User: The target is a plasmid stabilization system protein from Gemmata.

Target sequence: MRCTVVWRETALQQLAEIWMGATDRETVNRAVDNVDAELLDDPDQKGEDYFGDRYILNSVIWALYHVVPGDLMVHVLQVGRIGIDRPHERAP

Starting minibinder: QLKNLKKYVFKVEFTPPDSNGRGFRLLRAVIQLMFEEYAENADEPFSEKDMEEFVKEVKDVFEEFLKLNGLPPDDVTFKVKLVVQ

Backbone model:
Amino acid sequence: MRCTVVWRETALQQLAEIWMGATDRETVNRAVDNVDAELLDDPDQKGEDYFGDRYILNSVIWALYHVVPGDLMVHVLQVGRIGIDRPHERAP
Amino acid sequence: QLKNLKKYVFKVEFTPPDSNGRGFRLLRAVIQLMFEEYAENADEPFSEKDMEEFVKEVKDVFEEFLKLNGLPPDDVTFKVKLVVQ
């Protein structure tokens, strides 16, 4: 089932930091495009469980996301560099 | 001359006024991050010449971003405004 992928502001700010600091910005752009593409279809059947959310890895980044059942929505909550960054605690 | 540059927000608008897509939202975030880092390191008071130098750096990042996304620089421009928060 095709979903709408929406990036929350926190995830965009994290991505901006990654992009600015990256040695290979083309690889970052490609990884992010691949994440968007993967989350468009059946996002609840992809990635791994993470305390009620899900995460996937692609190339140099990981993405933490939440699937909103019944709305066909995916919210990208956080992104980070694989092996460097860890997910932040969710705000209440 | 401006003082305490950290109290300002650098607002960016693109022409065409398009895209609510992740790509342009990301570019806005990148430019804002550049301004925040610049403001932390800028000598005070902050002059118009300093702002011109910053805008040149933003143009370089903007052009790289468009190239990486396959967008010709001629078709997309940006305007910036410095707004007190």
């Amino acid at each position: 089932m095709r979903c709408t992928v929406v990036w929350r502001e926190t995830a965009l700010q994290q991505l901006a930091e990654i992009w600015m600091g990256a040695t290979d910005r083309e690889t970052v752009n490609r990884a992010v495009d691949n994440v968007d593409a993967e989350l468009l279809d059946d996002p609840d059947q992809k990635g791994e469980d993470y305390f009620g959310d899900r995460y996937i890895l692609n190339s140099v980044i990981w993405a933490l996301y939440h699937v909103v059942p019944g709305d066909l929505m995916v919210h990208v909550l956080q992104v980070g560099r694989i092996g460097i960054d860890r997910p932040h605690e969710r705000a209440p | 001359q401006l003082k305490n540059l950290k109290k300002y927000v650098f607002k960016v608008e693109f022409t065409p006024p398009d895209s609510n897509g992740r790509g342009f939202r990301l570019l806005r975030a990148v430019i804002q991050l550049m301004f925040e880092e610049y403001a932390e390191n800028a000598d005070e008071p902050f002059s118009e010449k300093d702002m011109e130098e910053f805008v040149k750096e933003v143009k370089d990042v903007f052009e790289e971003f468009l190239k990486l996304n396959g967008l010709p620089p001629d078709d997309v421009t940006f305007k910036v405004k410095l707004v007190v928060q």

Advisor: All structures and binding effects discussed here are computed, not measured.

User: What do R22V, M34F and V61E do together? Binder R22 touches target W7 and V32 and forms salt bridges with D33 and D36; M34 meets target M20, and V61 meets W19.

Advisor: The modelled interaction gets weaker. V22 loses the salt bridges, F34 still meets M20, and E61 leaves W19. The binder shifts, gaining some packing but losing other polar links, so no single mutation can be blamed.

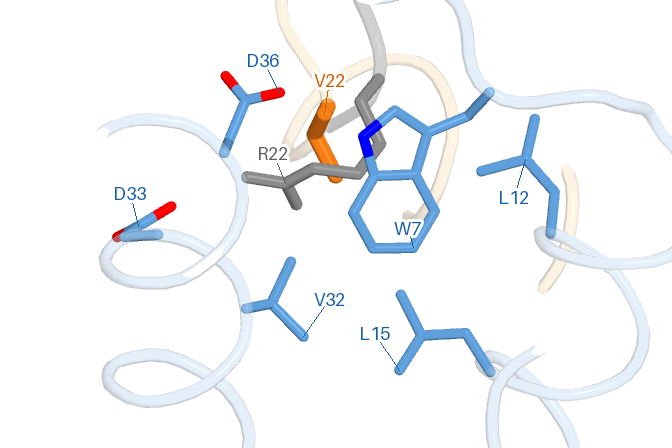
R22V near target W7, D33 and D36, with the old side chain gray, the new one orange and target residues blue. In every panel, a dashed line is a polar contact in that particular model; the text goes by what most predictions agree on, which may be fewer bonds.

User: And L68N? Binder L68 rests against target R25 and E26.

Advisor: Predicted binding weakens. N68 only grazes target N29, probably because a polar amide cannot replace leucine's packing against those long side chains.

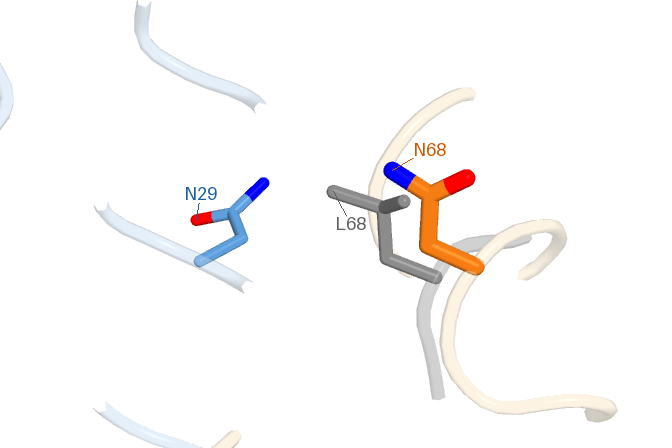
L68N near target N29, with the old binder overlaid on the new pose.

User: What about E64Q? Binder E64 forms a salt bridge with target R25.

Advisor: The modelled interaction is essentially unchanged, so the baseline keeps E64. Q64 hydrogen-bonds to the same arginine, suggesting that a neutral partner suffices.

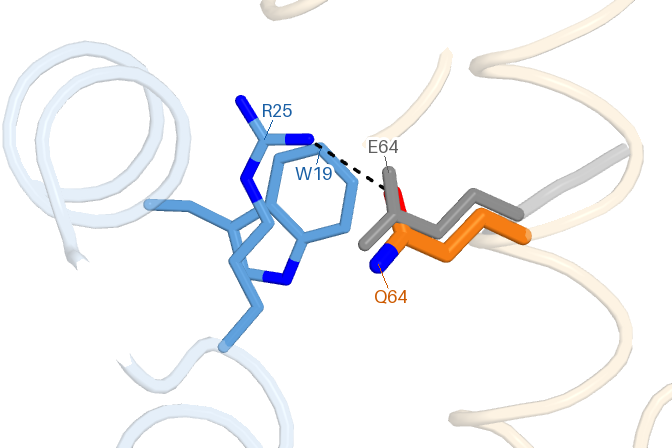
E64Q near target W19 and R25.

User: How do A29M, V30A and F65L fare? Binder A29 brushes target L12 and A16, V30 contacts A16, W19 and M20, and F65 meets W19.

Advisor: The computed interaction becomes far weaker, with no reliable placement of the binder. Crowding at 29 or lost packing around W19 could be responsible.

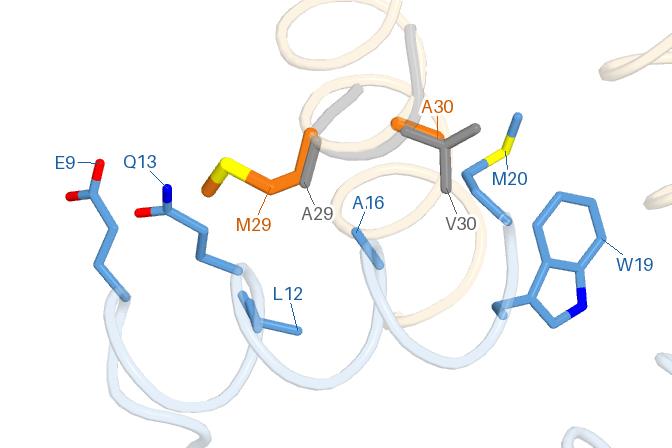
A29M and V30A near target L12, A16, W19 and M20.

User: What happens with R22F, V30M and V61L? Binder R22 pairs with target D33 and D36, while both valines touch W19.

Advisor: This mutant has a weaker modelled interaction. F22 lies against target W7, L12, L15 and V32, and M30 and L61 keep their predecessors' contacts. The extra nonpolar packing may not repay the lost salt bridges, though the mutations aren't separated.

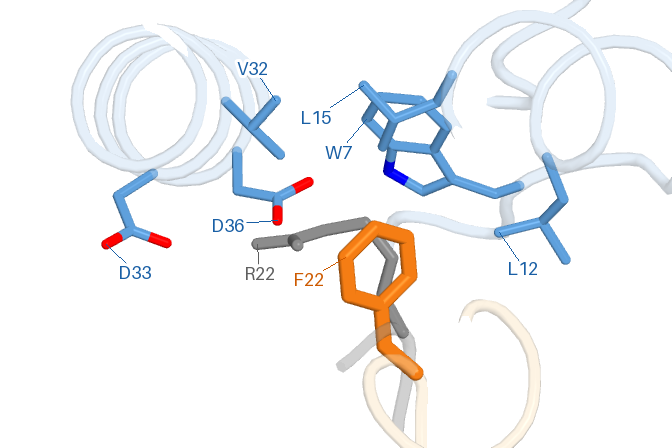
R22F near target W7, L12, L15, V32, D33 and D36.

User: And R22A, V61L and E64D? The original residues contact the target's aspartates, W19 and R25, respectively.

Advisor: Predicted binding is much weaker, and the binder's position becomes uncertain. Alanine cannot form salt bridges and aspartate has less reach than glutamate, so both are plausible causes.

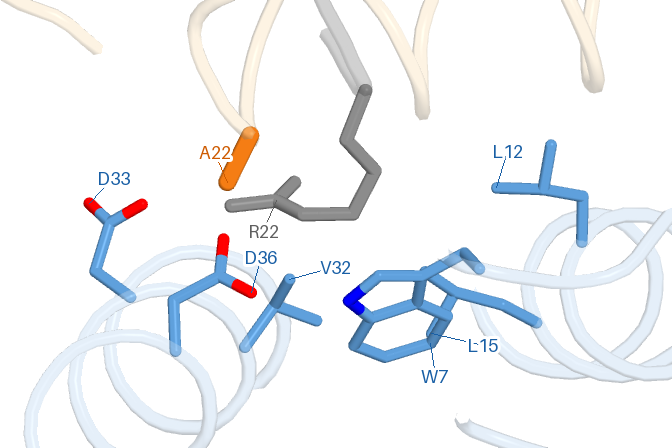
R22A near target W7, V32, D33 and D36.

User: What does L26I do? Binder L26 sits against target L15 and A16.

Advisor: It greatly weakens the modelled interaction, leaving no trustworthy pose. Isoleucine is just as large but branches nearer the backbone, which may fit poorly at this spot on the binder's second helix.

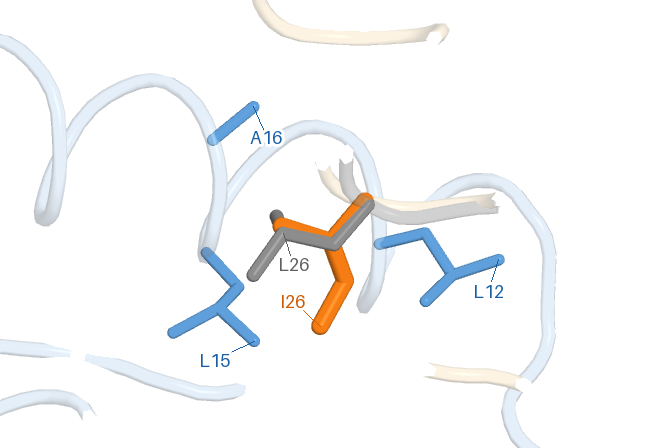
L26I near target L12, L15 and A16.

User: How about R25H, V61L and F65Y? Binder R25 hydrogen-bonds to target W7's backbone, pairs with E9 and touches L12; V61 and F65 contact W19.

Advisor: The computed interaction is far weaker, with no dependable binding arrangement. Histidine is short and mostly neutral, so it may miss arginine's partners, but the other mutations could contribute.

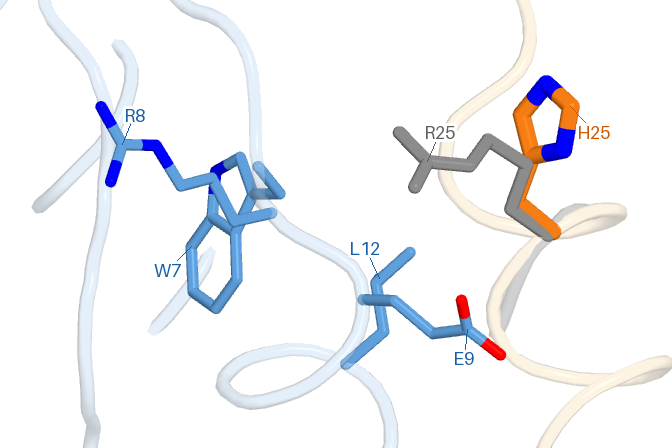
R25H near target W7, E9 and L12.

User: And R22Q alone? That arginine touches target W7 and V32 besides pairing with D33 and D36.

Advisor: The modelled interaction weakens. Q22 only skims W7, and binder R25 also loses its salt bridge to target E9. R22 may therefore help hold its neighbour in place.

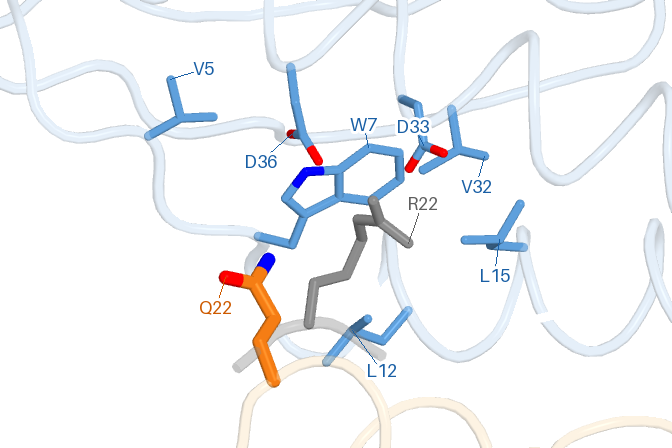
R22Q near target W7, V32, D33 and D36.

User: What about V84P? Binder V84, on the second strand, has no lasting contact with the target.

Advisor: The modelled interaction gets stronger, and this mutant becomes the baseline. P84 also stays clear of the target, so contacts don't explain the gain.

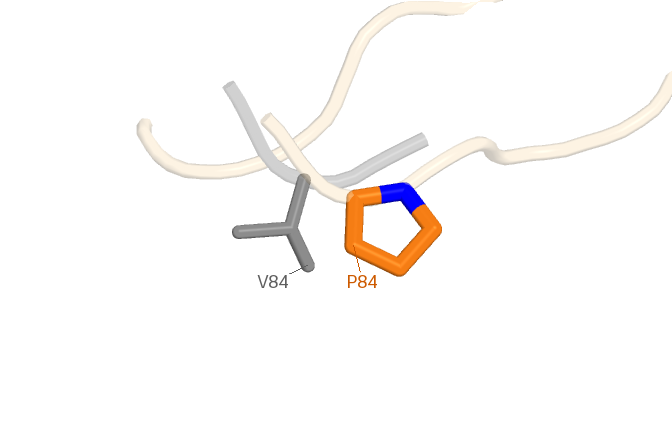
V84P, with no target residue close enough to show.

User: How does R25Y fare on that baseline? Binder R25 engages target W7's backbone, E9 and L12.

Advisor: Predicted binding drops sharply. Y25 keeps the L12 contact but loses the hydrogen bond and salt bridge, suggesting that packing alone is insufficient here.

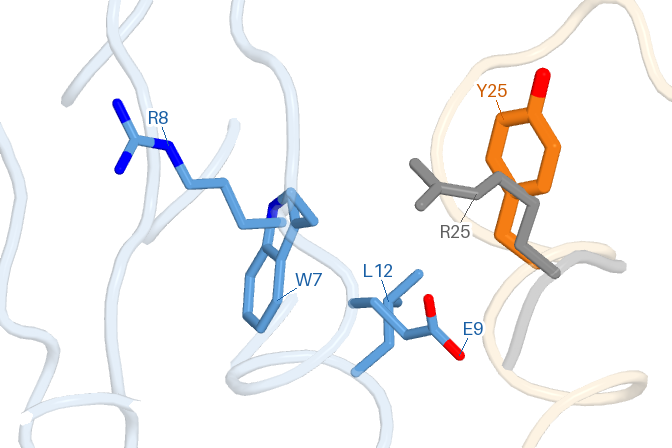
R25Y near target W7, E9 and L12.

User: And R22K? In this baseline, binder R22 touches target W7, L12 and V32 and pairs with D33 and D36.

Advisor: The computed interaction is weaker. K22 makes only faint contact with D36. Charge alone seems inadequate; arginine's broad, flat tip can probably span the aspartates while its side chain packs nearby.

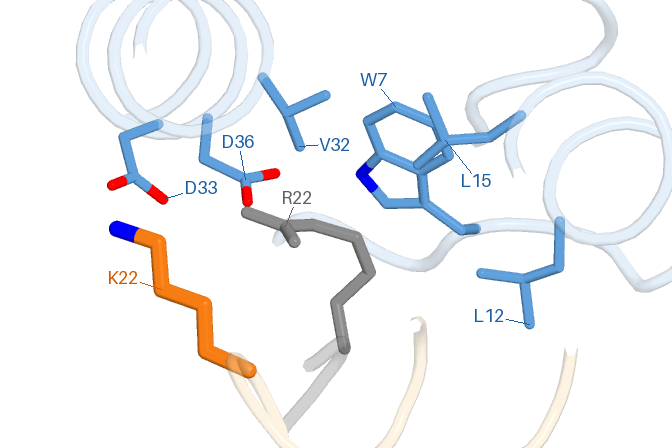
R22K near target W7, V32, D33 and D36.

User: What does R25V do to the arginine that links to target W7, E9 and L12?

Advisor: The modelled interaction gets far weaker, and no convincing pose emerges. Valine's short, nonpolar side chain cannot supply either polar link, which fits the tyrosine result.

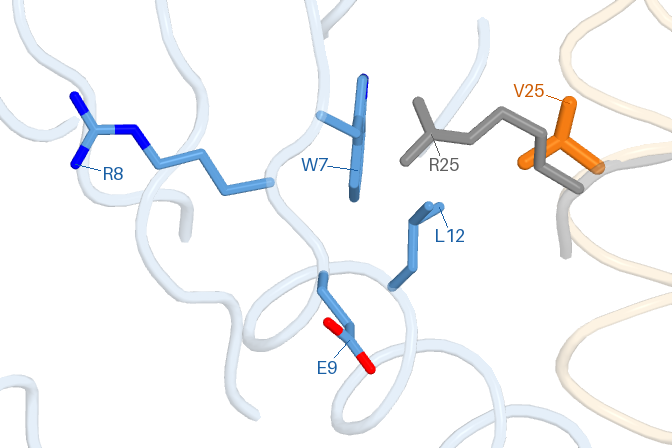
R25V near target W7, E9 and L12.

User: How about R22G, A29I and L33I? Binder R22 pairs with the target's aspartates, A29 grazes L12 and A16, and L33 contacts A16, E17 and M20.

Advisor: Together they weaken predicted binding greatly. G22 loses contact and I33 retains only M20. I29 packs against target L12, Q13 and A16, and binder L68 gains target N29, but these additions apparently cannot offset the losses.

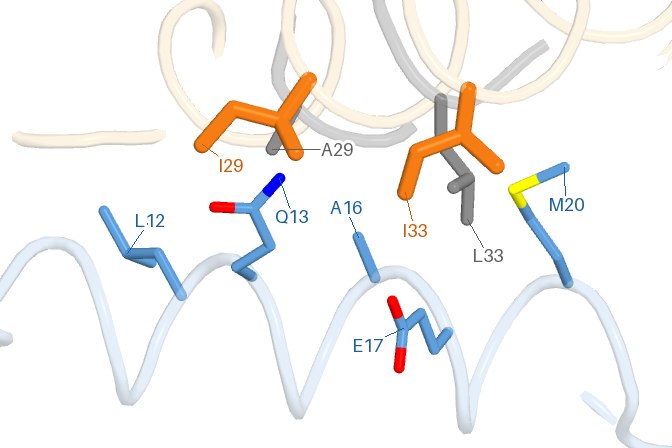
L33I and A29I near target L12, Q13, A16, E17 and M20.

User: What happens with L26W? The leucine contacts target L15 and A16.

Advisor: The modelled interaction strengthens, so W26 joins P84 in the baseline. It keeps those contacts and reaches target W19, V28, N29 and V32, while binder E64 gains contact with W19. The large ring probably fills space between the target's helices that leucine leaves empty.

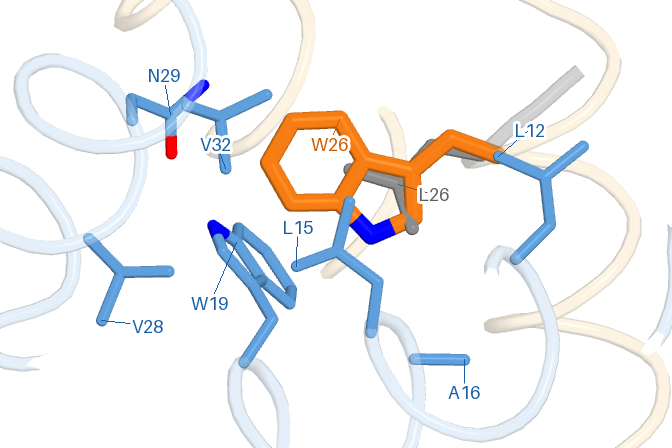
L26W near target L15, A16, W19, V28, N29 and V32.

User: And Y8G? Binder Y8, on the first strand, makes no consistent contact with the target.

Advisor: The computed interaction gets weaker. G8 makes none either, so contacts offer no explanation; glycine may destabilize the binder's own sheet.

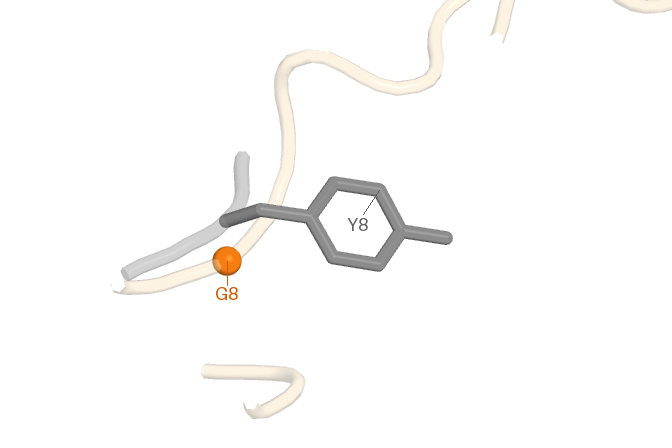
Y8G, with no target residue near enough to draw.

User: What about Q1N, L2K and V30I? Binder Q1 and L2 don't engage the target, while V30 contacts A16, W19 and M20.

Advisor: Predicted binding gets stronger, and all three mutations enter the baseline. N1 and K2 remain off the interface, and I30 meets the same target residues. It may fill that patch more snugly, but its contribution isn't isolated.

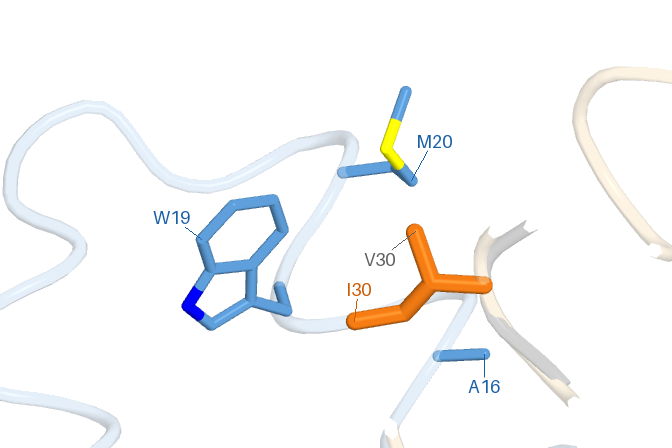
V30I near target A16, W19 and M20.

User: Which design is best overall, and what does this target want?

Advisor: The best carries Q1N, L2K, L26W, V30I and V84P. Its modelled interaction is far stronger than the starting design's, and its interface is confidently predicted.

Its sequence is: NKKNLKKYVFKVEFTPPDSNGRGFRWLRAIIQLMFEEYAENADEPFSEKDMEEFVKEVKDVFEEFLKLNGLPPDDVTFKVKLVPQ

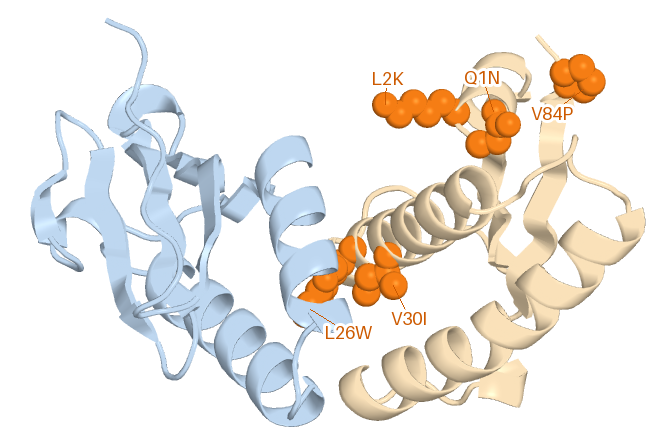
The final complex, with the target pale blue, the binder pale orange and side chains that differ from the start as orange spheres.

The predictions favor arginines at binder positions 22 and 25, the first pairing with target D33 and D36, the second with E9 and the W7 backbone. They favor tryptophan at 26, which packs between the target's helices and, in the final design, hydrogen-bonds to the L15 backbone.

Nonpolar side chains cover the neighbouring surface: binder I30, L33 and M34 around target M20, and I30, V61 and F65 around W19, although these positions are only varied in combinations. Near target R25, the predictions favor leucine at binder 68 and accept glutamate or glutamine at 64.

They disfavor replacing either arginine, even with lysine at 22, as well as isoleucine at 26, asparagine at 68 and, away from the interface, glycine at 8.